# Fitting a minibinder to a ribosomal L7/L12 domain protein

This site asks one small binder to handle two kinds of chemistry. The target, a ribosomal protein L7/L12 C-terminal domain-containing protein from Rhodanobacteraceae, offers a greasy N-terminal helix and a helical domain where nonpolar patches lie among lysines and arginines. A binder has to cover oily surface without burying those charges unpaired.

Target sequence: MMDLTTYPWAWPVLAFAAGFLLARMIYRRTDTHAAPRRDISDSEIDAALRSRQTIEAIKLYRQRTGCDLKEAKTAIQARAARLDITP

Starting three-helix binder: SEAEEILDLIEDLLEAVEEKPELEDKETLKSILKSNKSIAEEAKKDPNSEEAKMLLKMIMIILGAIFDIVANN

Predicted complex (target, then binder):
């Protein structure tokens, strides 16, 4: 069994965060996710990166590819480096 | 490292939240992001700890929820 006493202060903090976000999700239960858009162009993603809108670039990449957040962040970070953009 | 990737994402989310003046619960979301940042920084100090890895996994789930809020509002 893993020892959870090394970071005893952290677990209440994360529990609060999870509880708040769950409650907010329940309260606003009908947030509409954007439909997948395979037609999103590279120039659209690059424009978001050049405007330093990293979250928008990640959103567009996820809408086009359907990948999870971690994969999308990694892909966008690599893309910004290839384009010589500091995120 | 996984911790550094999470820290980069937290900074992206903090910037995005701050640029949305009408975002509901903005100050609470910022507090959650800052608290998660502090935890990830501590977890980075011992990357082989299984507890640190569990904390980072939980943080990633929380960041996913915040991302959905910020990206779609």
């Amino acid at each position: 069994m893993m020892d959870l006493t090394t970071y005893p202060w952290a677990w209440p903090v994360l529990a609060f965060a999870a509880g708040f976000l769950l409650a907010r999700m329940i309260y606003r239960r009908t947030d509409t996710h954007a439909a997948p858009r395979r037609d999103i162009s590279d120039s659209e993603i690059d424009a978001a990166l050049r405007s330093r809108q990293t979250i928008e670039a990640i959103k567009l990449y996820r809408q086009r590819t359907g990948c999870d957040l971690k994969e999308a962040k990694t892909a966008i970070q690599a893309r910004a480096a290839r384009l010589d953009i500091t995120p | 490292s996984e911790a550094e990737e999470i820290l980069d994402l937290i900074e992206d989310l903090l910037e995005a939240v701050e640029e949305k003046p009408e975002l509901e619960d903005k100050e609470t979301l910022k507090s959650i992001l800052k608290s998660n940042k502090s935890i990830a920084e501590e977890a980075k100090k011992d990357p082989n700890s299984e507890e640190a890895k569990m904390l980072l996994k939980m943080i990633m789930i929380i960041l996913g929820a915040i991302f959905d809020i910020v990206a779609n509002n």

All structures and outcomes here are computed, not measured, and real binding may differ. Each variant is built on the incumbent, the best design so far, and compared with it.

## The charged helical domain

What follows from D12M in binder helix 1 and N72S in helix 3?

Prediction: Binding is expected to stay about the same, and the starting design remains the incumbent. D12 touches target T54 and I55 and forms a salt bridge with K73, whereas methionine lies against I55 and I58. Nonpolar contact may offset the lost charge pair. Binder N72 only grazes target K59, so serine has little to lose.

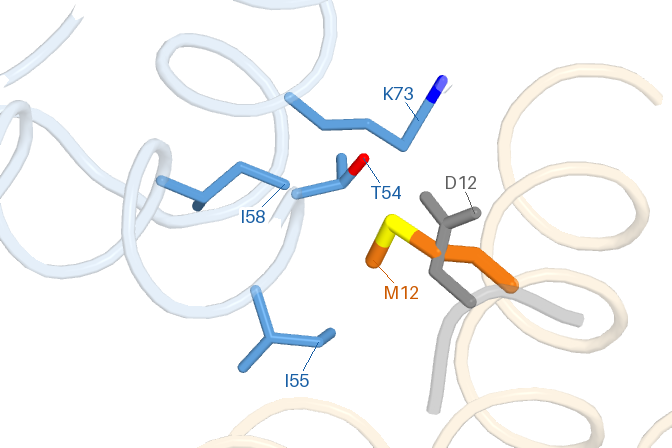
D12M beside target T54, I55, I58 and K73, with the old side chain gray, the new one orange and target residues blue. Only one of the repeated predictions is pictured each time, with dashes for its possible hydrogen bonds; the text follows the consensus of the predictions, so the two can differ.

How does the binder fare with E5M in helix 1 and G64E in helix 3?

Prediction: It is expected to be a stronger binder and becomes the incumbent. E5 hardly reaches the target, but M5 rests along target K70 and K73. Where glycine offers almost nothing, E64 pairs with target R62, touches L69 and hydrogen-bonds to its backbone. Either replacement could help, since lysine stems accept nonpolar partners and arginine suits a carboxylate.

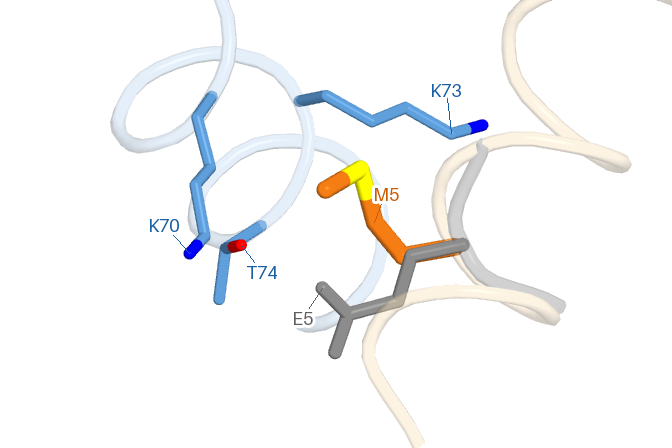
E5M with target K70, K73 and T74.

## The greasy helix and its basic end

What do I62T and I69T, both in helix 3, do?

Prediction: They bring a predicted loss. I62 sits against target L14, A17 and L21, and I69 against target R24, while the threonines merely brush these residues. Smaller, more polar side chains probably cover this helix less well.

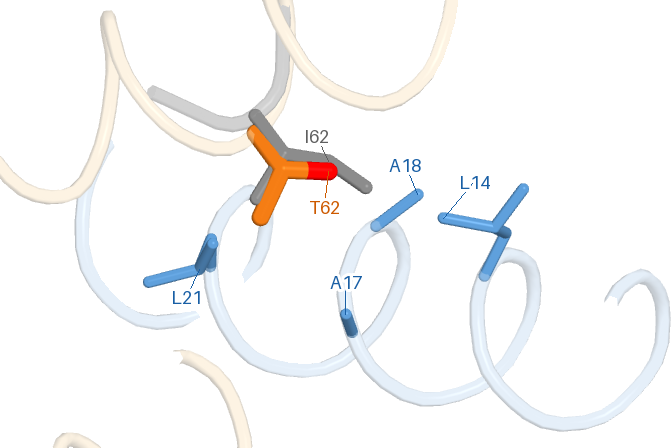
I62T with target L14, A17, A18 and L21.

What about E24Y, in the loop after helix 1, with I69F?

Prediction: This is expected to be a weaker binder. Y24 leans on target R24 but gives up the salt bridge from E24 to target R28. F69 keeps the contact with target R24 and adds R28. Rings beside these arginines may be a poor trade for a complementary charge.

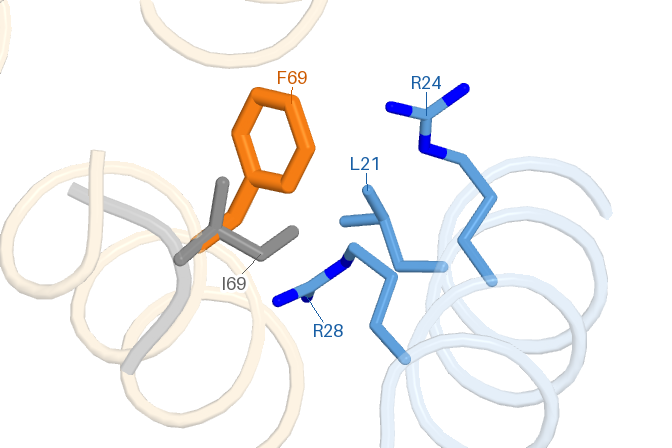
I69F with target L21, R24 and R28.

What happens when L9R in helix 1 accompanies I62Y?

Prediction: The predicted loss is large. In the incumbent, L9 meets target L69 and K73, and I62 covers the greasy helix. The variant cannot be placed reliably on the target, so its contacts are unknown. Arginine near a lysine, or a hydroxyl among nonpolar groups, could be unfavorable.

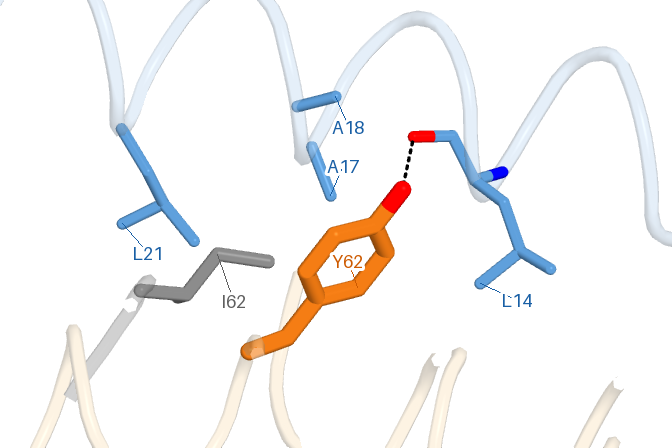
I62Y with target L14, A17, A18 and L21.

## The N-terminal segment and the helical domain

How do D12Y and E51T, the latter early in helix 3, compare with the incumbent?

Prediction: Modelled binding is essentially level, and neither is kept. E51 touches target L4 and hydrogen-bonds to T6, Y7 and W11, whereas threonine touches only target M2. Y12 loses a salt bridge but spreads across target T54, I55, K73 and P87. Either the E51 network is dispensable here or the tyrosine compensates.

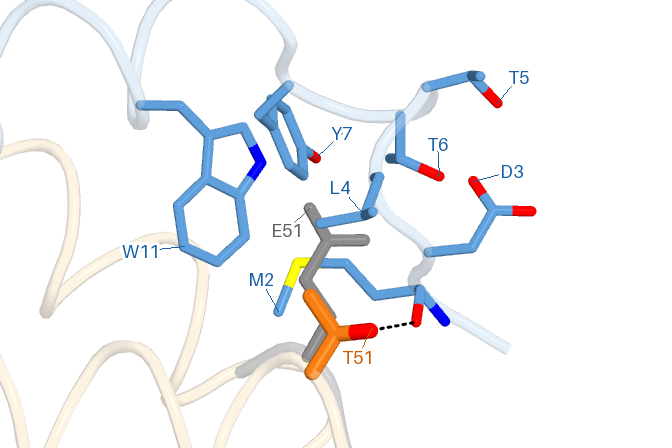
E51T with target M2, L4, T6, Y7 and W11.

What comes of L9I together with S38K in helix 2?

Prediction: A predicted gain makes this the incumbent. I9 meets target L69 and K73 just as leucine does, and K38, like serine, only skims target W9. The contacts do not explain the improvement.

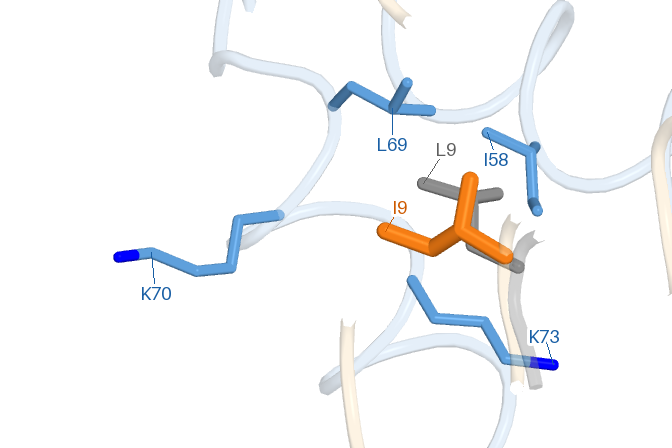
L9I with target I58, L69, K70 and K73.

What is the effect of E24A with F67M in helix 3?

Prediction: The variant is expected to be a much weaker binder. A24 keeps a backbone hydrogen bond to target R24 but loses the salt bridge to R28. F67 nestles among target I55, I58, K59, R62 and L69, and methionine reaches all but R62. A flexible chain may fill this pocket less well than a ring, though the lost charge pair could also matter.

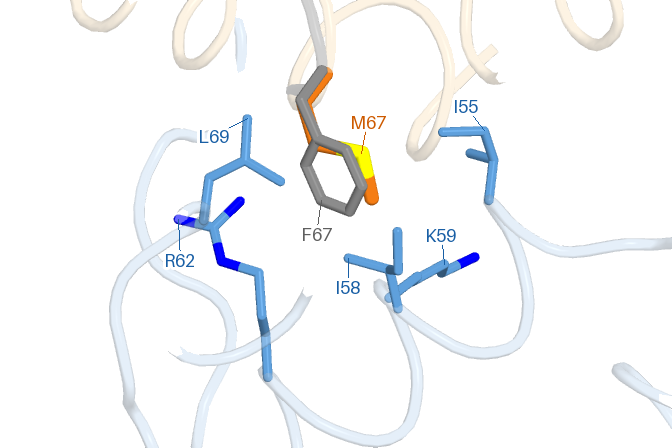
F67M with target I55, I58, K59, R62 and L69.

Where do E51K and I69V lead?

Prediction: They lead to a predicted loss. K51 touches target L4 but cannot accept the hydrogen bonds that glutamate takes from target W11 and the T6 and Y7 backbone. V69 still meets target R24, while binder I62 loses target L21. The cost could arise at either end of helix 3.

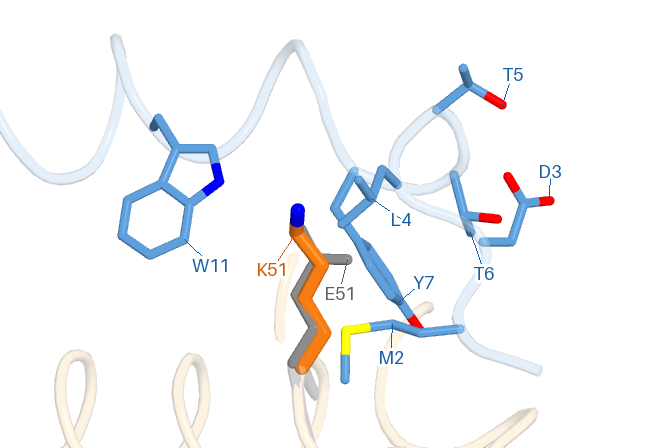
E51K with target L4, T6, Y7 and W11.

## Aromatic contacts on both sides

How does the binder respond to T28I and A43V in helix 2?

Prediction: It is expected to be a stronger binder, and both replacements are carried forward. I28 lies against target F20 as threonine does, but without a hydroxyl. V43 settles on target Y7, which alanine scarcely reaches. Both plausibly give the rings better nonpolar cover, although their shares cannot be separated.

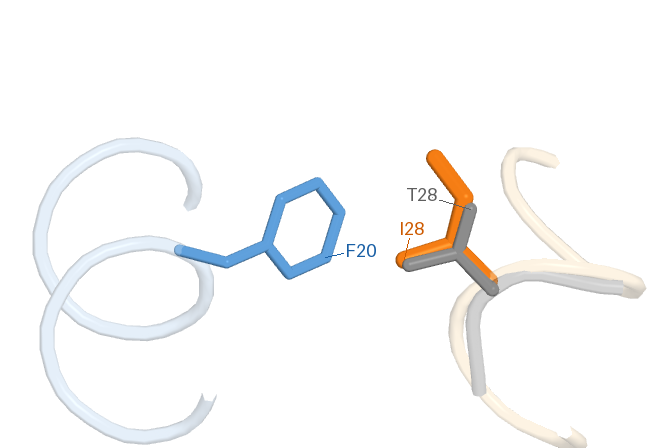
T28I with target F20.

What if V43L is combined with F67D?

Prediction: A large predicted loss follows. L43 keeps the contact with target Y7. D67 pairs with target R62 and hydrogen-bonds to the L69 backbone, but abandons I55, I58 and K59 and sits near the target's negatively charged D68. Lost packing and repulsion probably outweigh the new polar bonds.

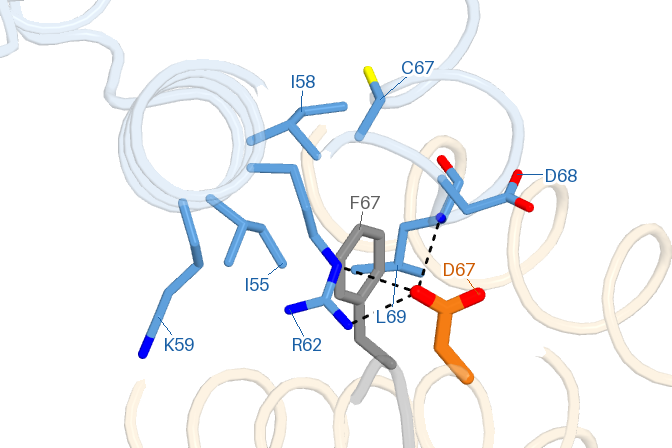
F67D with target I55, I58, K59, R62, D68 and L69.

What do I59A and F67M do together in helix 3?

Prediction: This is expected to be a far weaker binder. A59 loses isoleucine's contact with target L14, and M67 again keeps its pocket neighbors except target R62. Suspicion falls on removing the ring, though F67M is never tested alone. The R62 contact by itself is an unlikely explanation, because it also disappears in the neutral D12M and N72S variant.

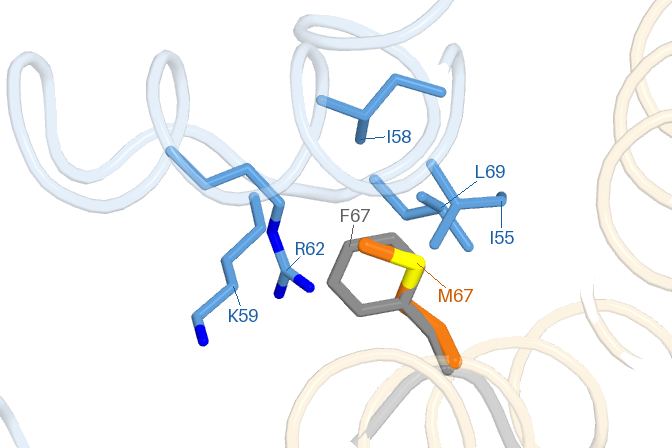
F67M amid target I55, I58, K59, R62 and L69.

## Along the N-terminal helix and beside the domain

How does L13S in helix 1 fare alongside E51D?

Prediction: Weaker binding is expected. Serine nearly loses the contact that L13 makes with target I55. D51 still touches target L4 and hydrogen-bonds to T6, but no longer reaches Y7 or W11. Keeping a charge does not guarantee keeping its partners, though either shortening could be responsible.

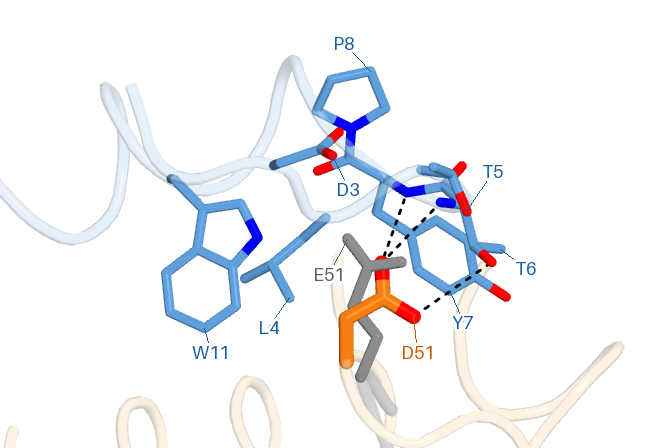
E51D with target L4, T6, Y7 and W11.

What results from D8N in helix 1 and A65V in helix 3?

Prediction: No appreciable change is expected, so the incumbent stands. N8 loses aspartate's hydrogen bond to target Q77, while V65 keeps target L21 and adds M25. These effects may be small or may cancel.

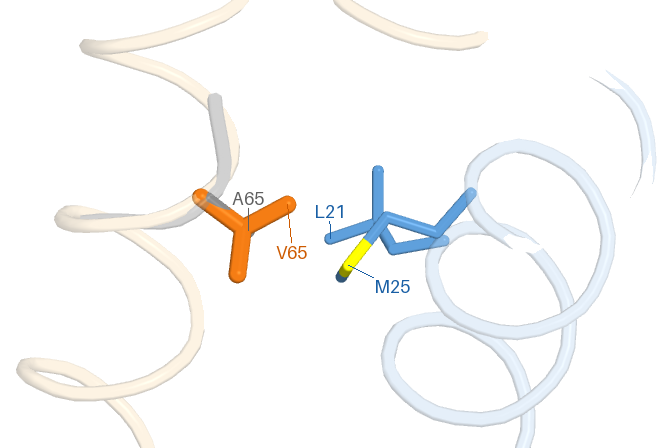
A65V with target L21 and M25.

What about E51S and L55E, a turn apart in helix 3?

Prediction: The result is a predicted loss. S51 touches target D3 in place of glutamate's hydrogen-bond network. L55 lies among target Y7, A10 and W11, while E55 hydrogen-bonds to Y7 and trades A10 for L14. Taking a carboxylate out of water into such oily surroundings is probably costly.

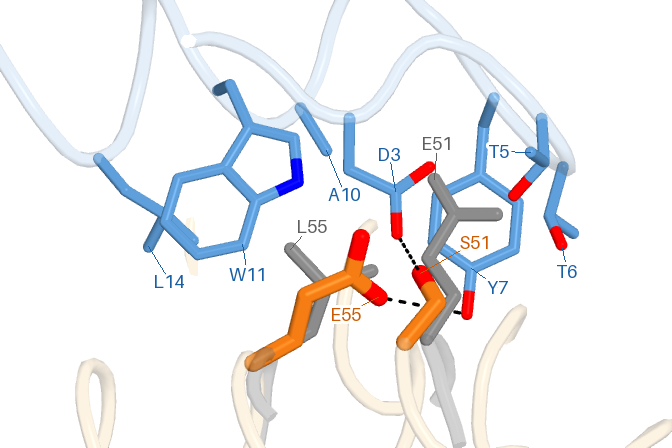
E51S and L55E with target D3, T6, Y7, A10, W11 and L14.

How do M5W in helix 1 and E42Y in helix 2 affect binding?

Prediction: They cause a large predicted loss. W5 retains target K70 but loses K73. Y42 retains target W9 but loses both the packing and the backbone hydrogen bond that E42 makes with target Y7. The bulkier rings apparently fit less well at one or both positions.

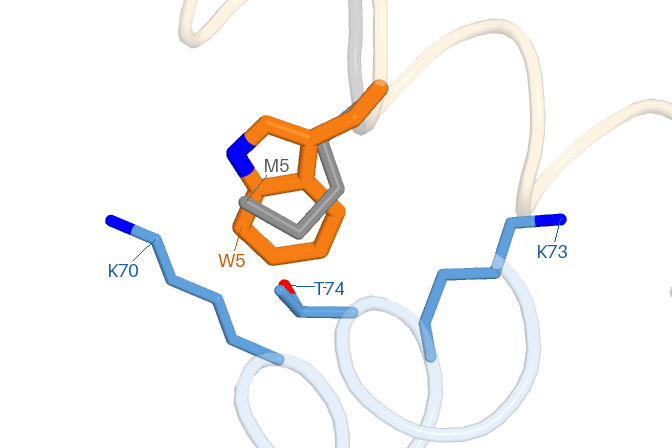
M5W with target K70, K73 and T74.

What follows from M58F in helix 3 and N73R at the binder's C terminus?

Prediction: The variant is expected to be a weaker binder. F58 adds target W11 and A18 to methionine's contact with L14. However, R73 loses asparagine's hydrogen bond to target D31, and binder M5 slips off target K73. Wider contact in one place need not improve the whole interface.

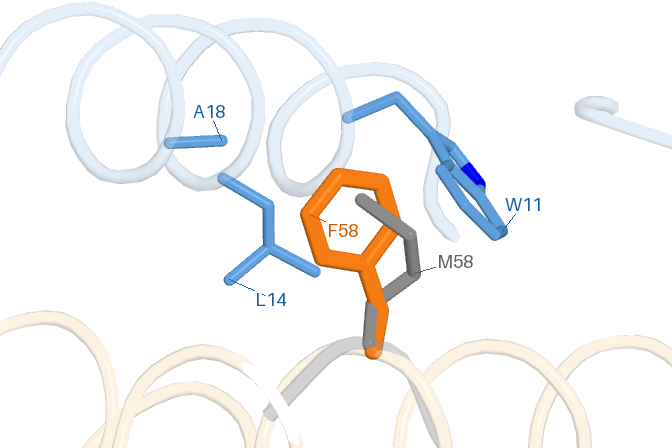
M58F with target W11, L14 and A18.

What happens with E42D and I69G?

Prediction: The pair gives a predicted loss. D42 stays on target W9 but lets go of Y7, and G69 has almost none of isoleucine's contact with target R24. Both gaps may contribute, and glycine may also loosen the helix.

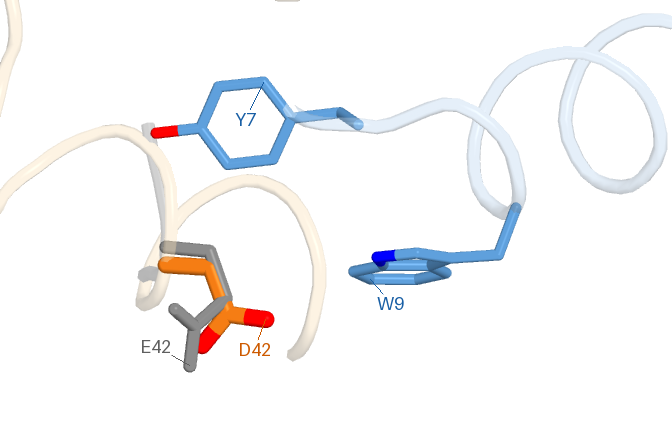
E42D with target Y7 and W9.

How does the binder fare with E2L in helix 1 and I62F?

Prediction: Computed binding is about equal, and the incumbent is retained. L2 swaps the salt bridge with target K70 for packing against it. F62 keeps target L14, A17 and L21 and adds A18, while binder I59 and A65 lose their contacts. A ring can apparently fit here, so bulk alone is unlikely to explain the I62Y variant.

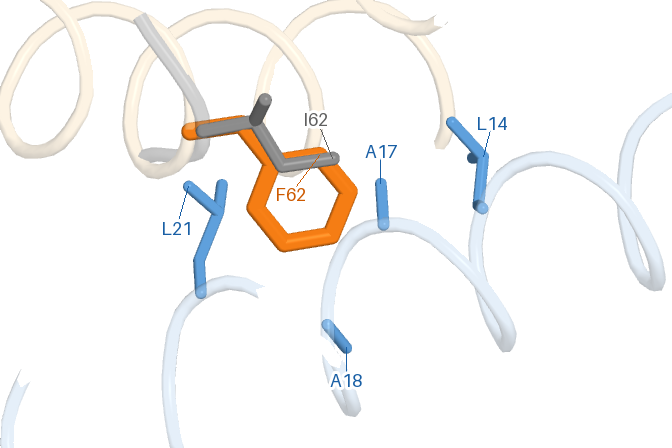
I62F with target L14, A17, A18 and L21.

## The whole interface

The best design carries E5M, L9I, T28I, S38K, A43V and G64E, and is expected to be a much stronger binder than the start.

Its sequence: SEAEMILDIIEDLLEAVEEKPELEDKEILKSILKSNKKIAEEVKKDPNSEEAKMLLKMIMIILEAIFDIVANN

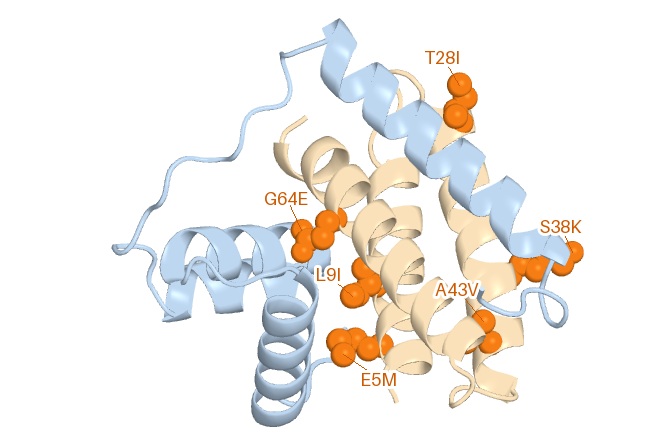
The whole final complex, with the target pale blue, the binder pale orange and side chains that differ from the start as orange spheres.

Against the target's greasy helix, the predictions favor a continuous nonpolar face, supplied by binder I32, I39, L55, M58, I59 and I62, with I28 on target F20 and V43 on target Y7. Phenylalanine also appears tolerated at binder position 62. At the edges they favor keeping binder E42 beside target Y7, E24 beside target R28 and I69 on target R24. Glutamate is the safest choice at binder position 51, although one threonine variant holds level.

Against the charged domain, they favor binder F67 in the pocket around target I55, I58 and L69, with binder E64 pairing with target R62 and binder M5 and I9 along the lysine stems. Binder positions 2, 8 and 12 seem more forgiving.

Because the replacements come in pairs, these preferences are inferences. The predictions argue most consistently against replacing binder F67 or I69. They also discourage polar or charged side chains on the nonpolar face, and large rings at binder positions 5 and 42 together.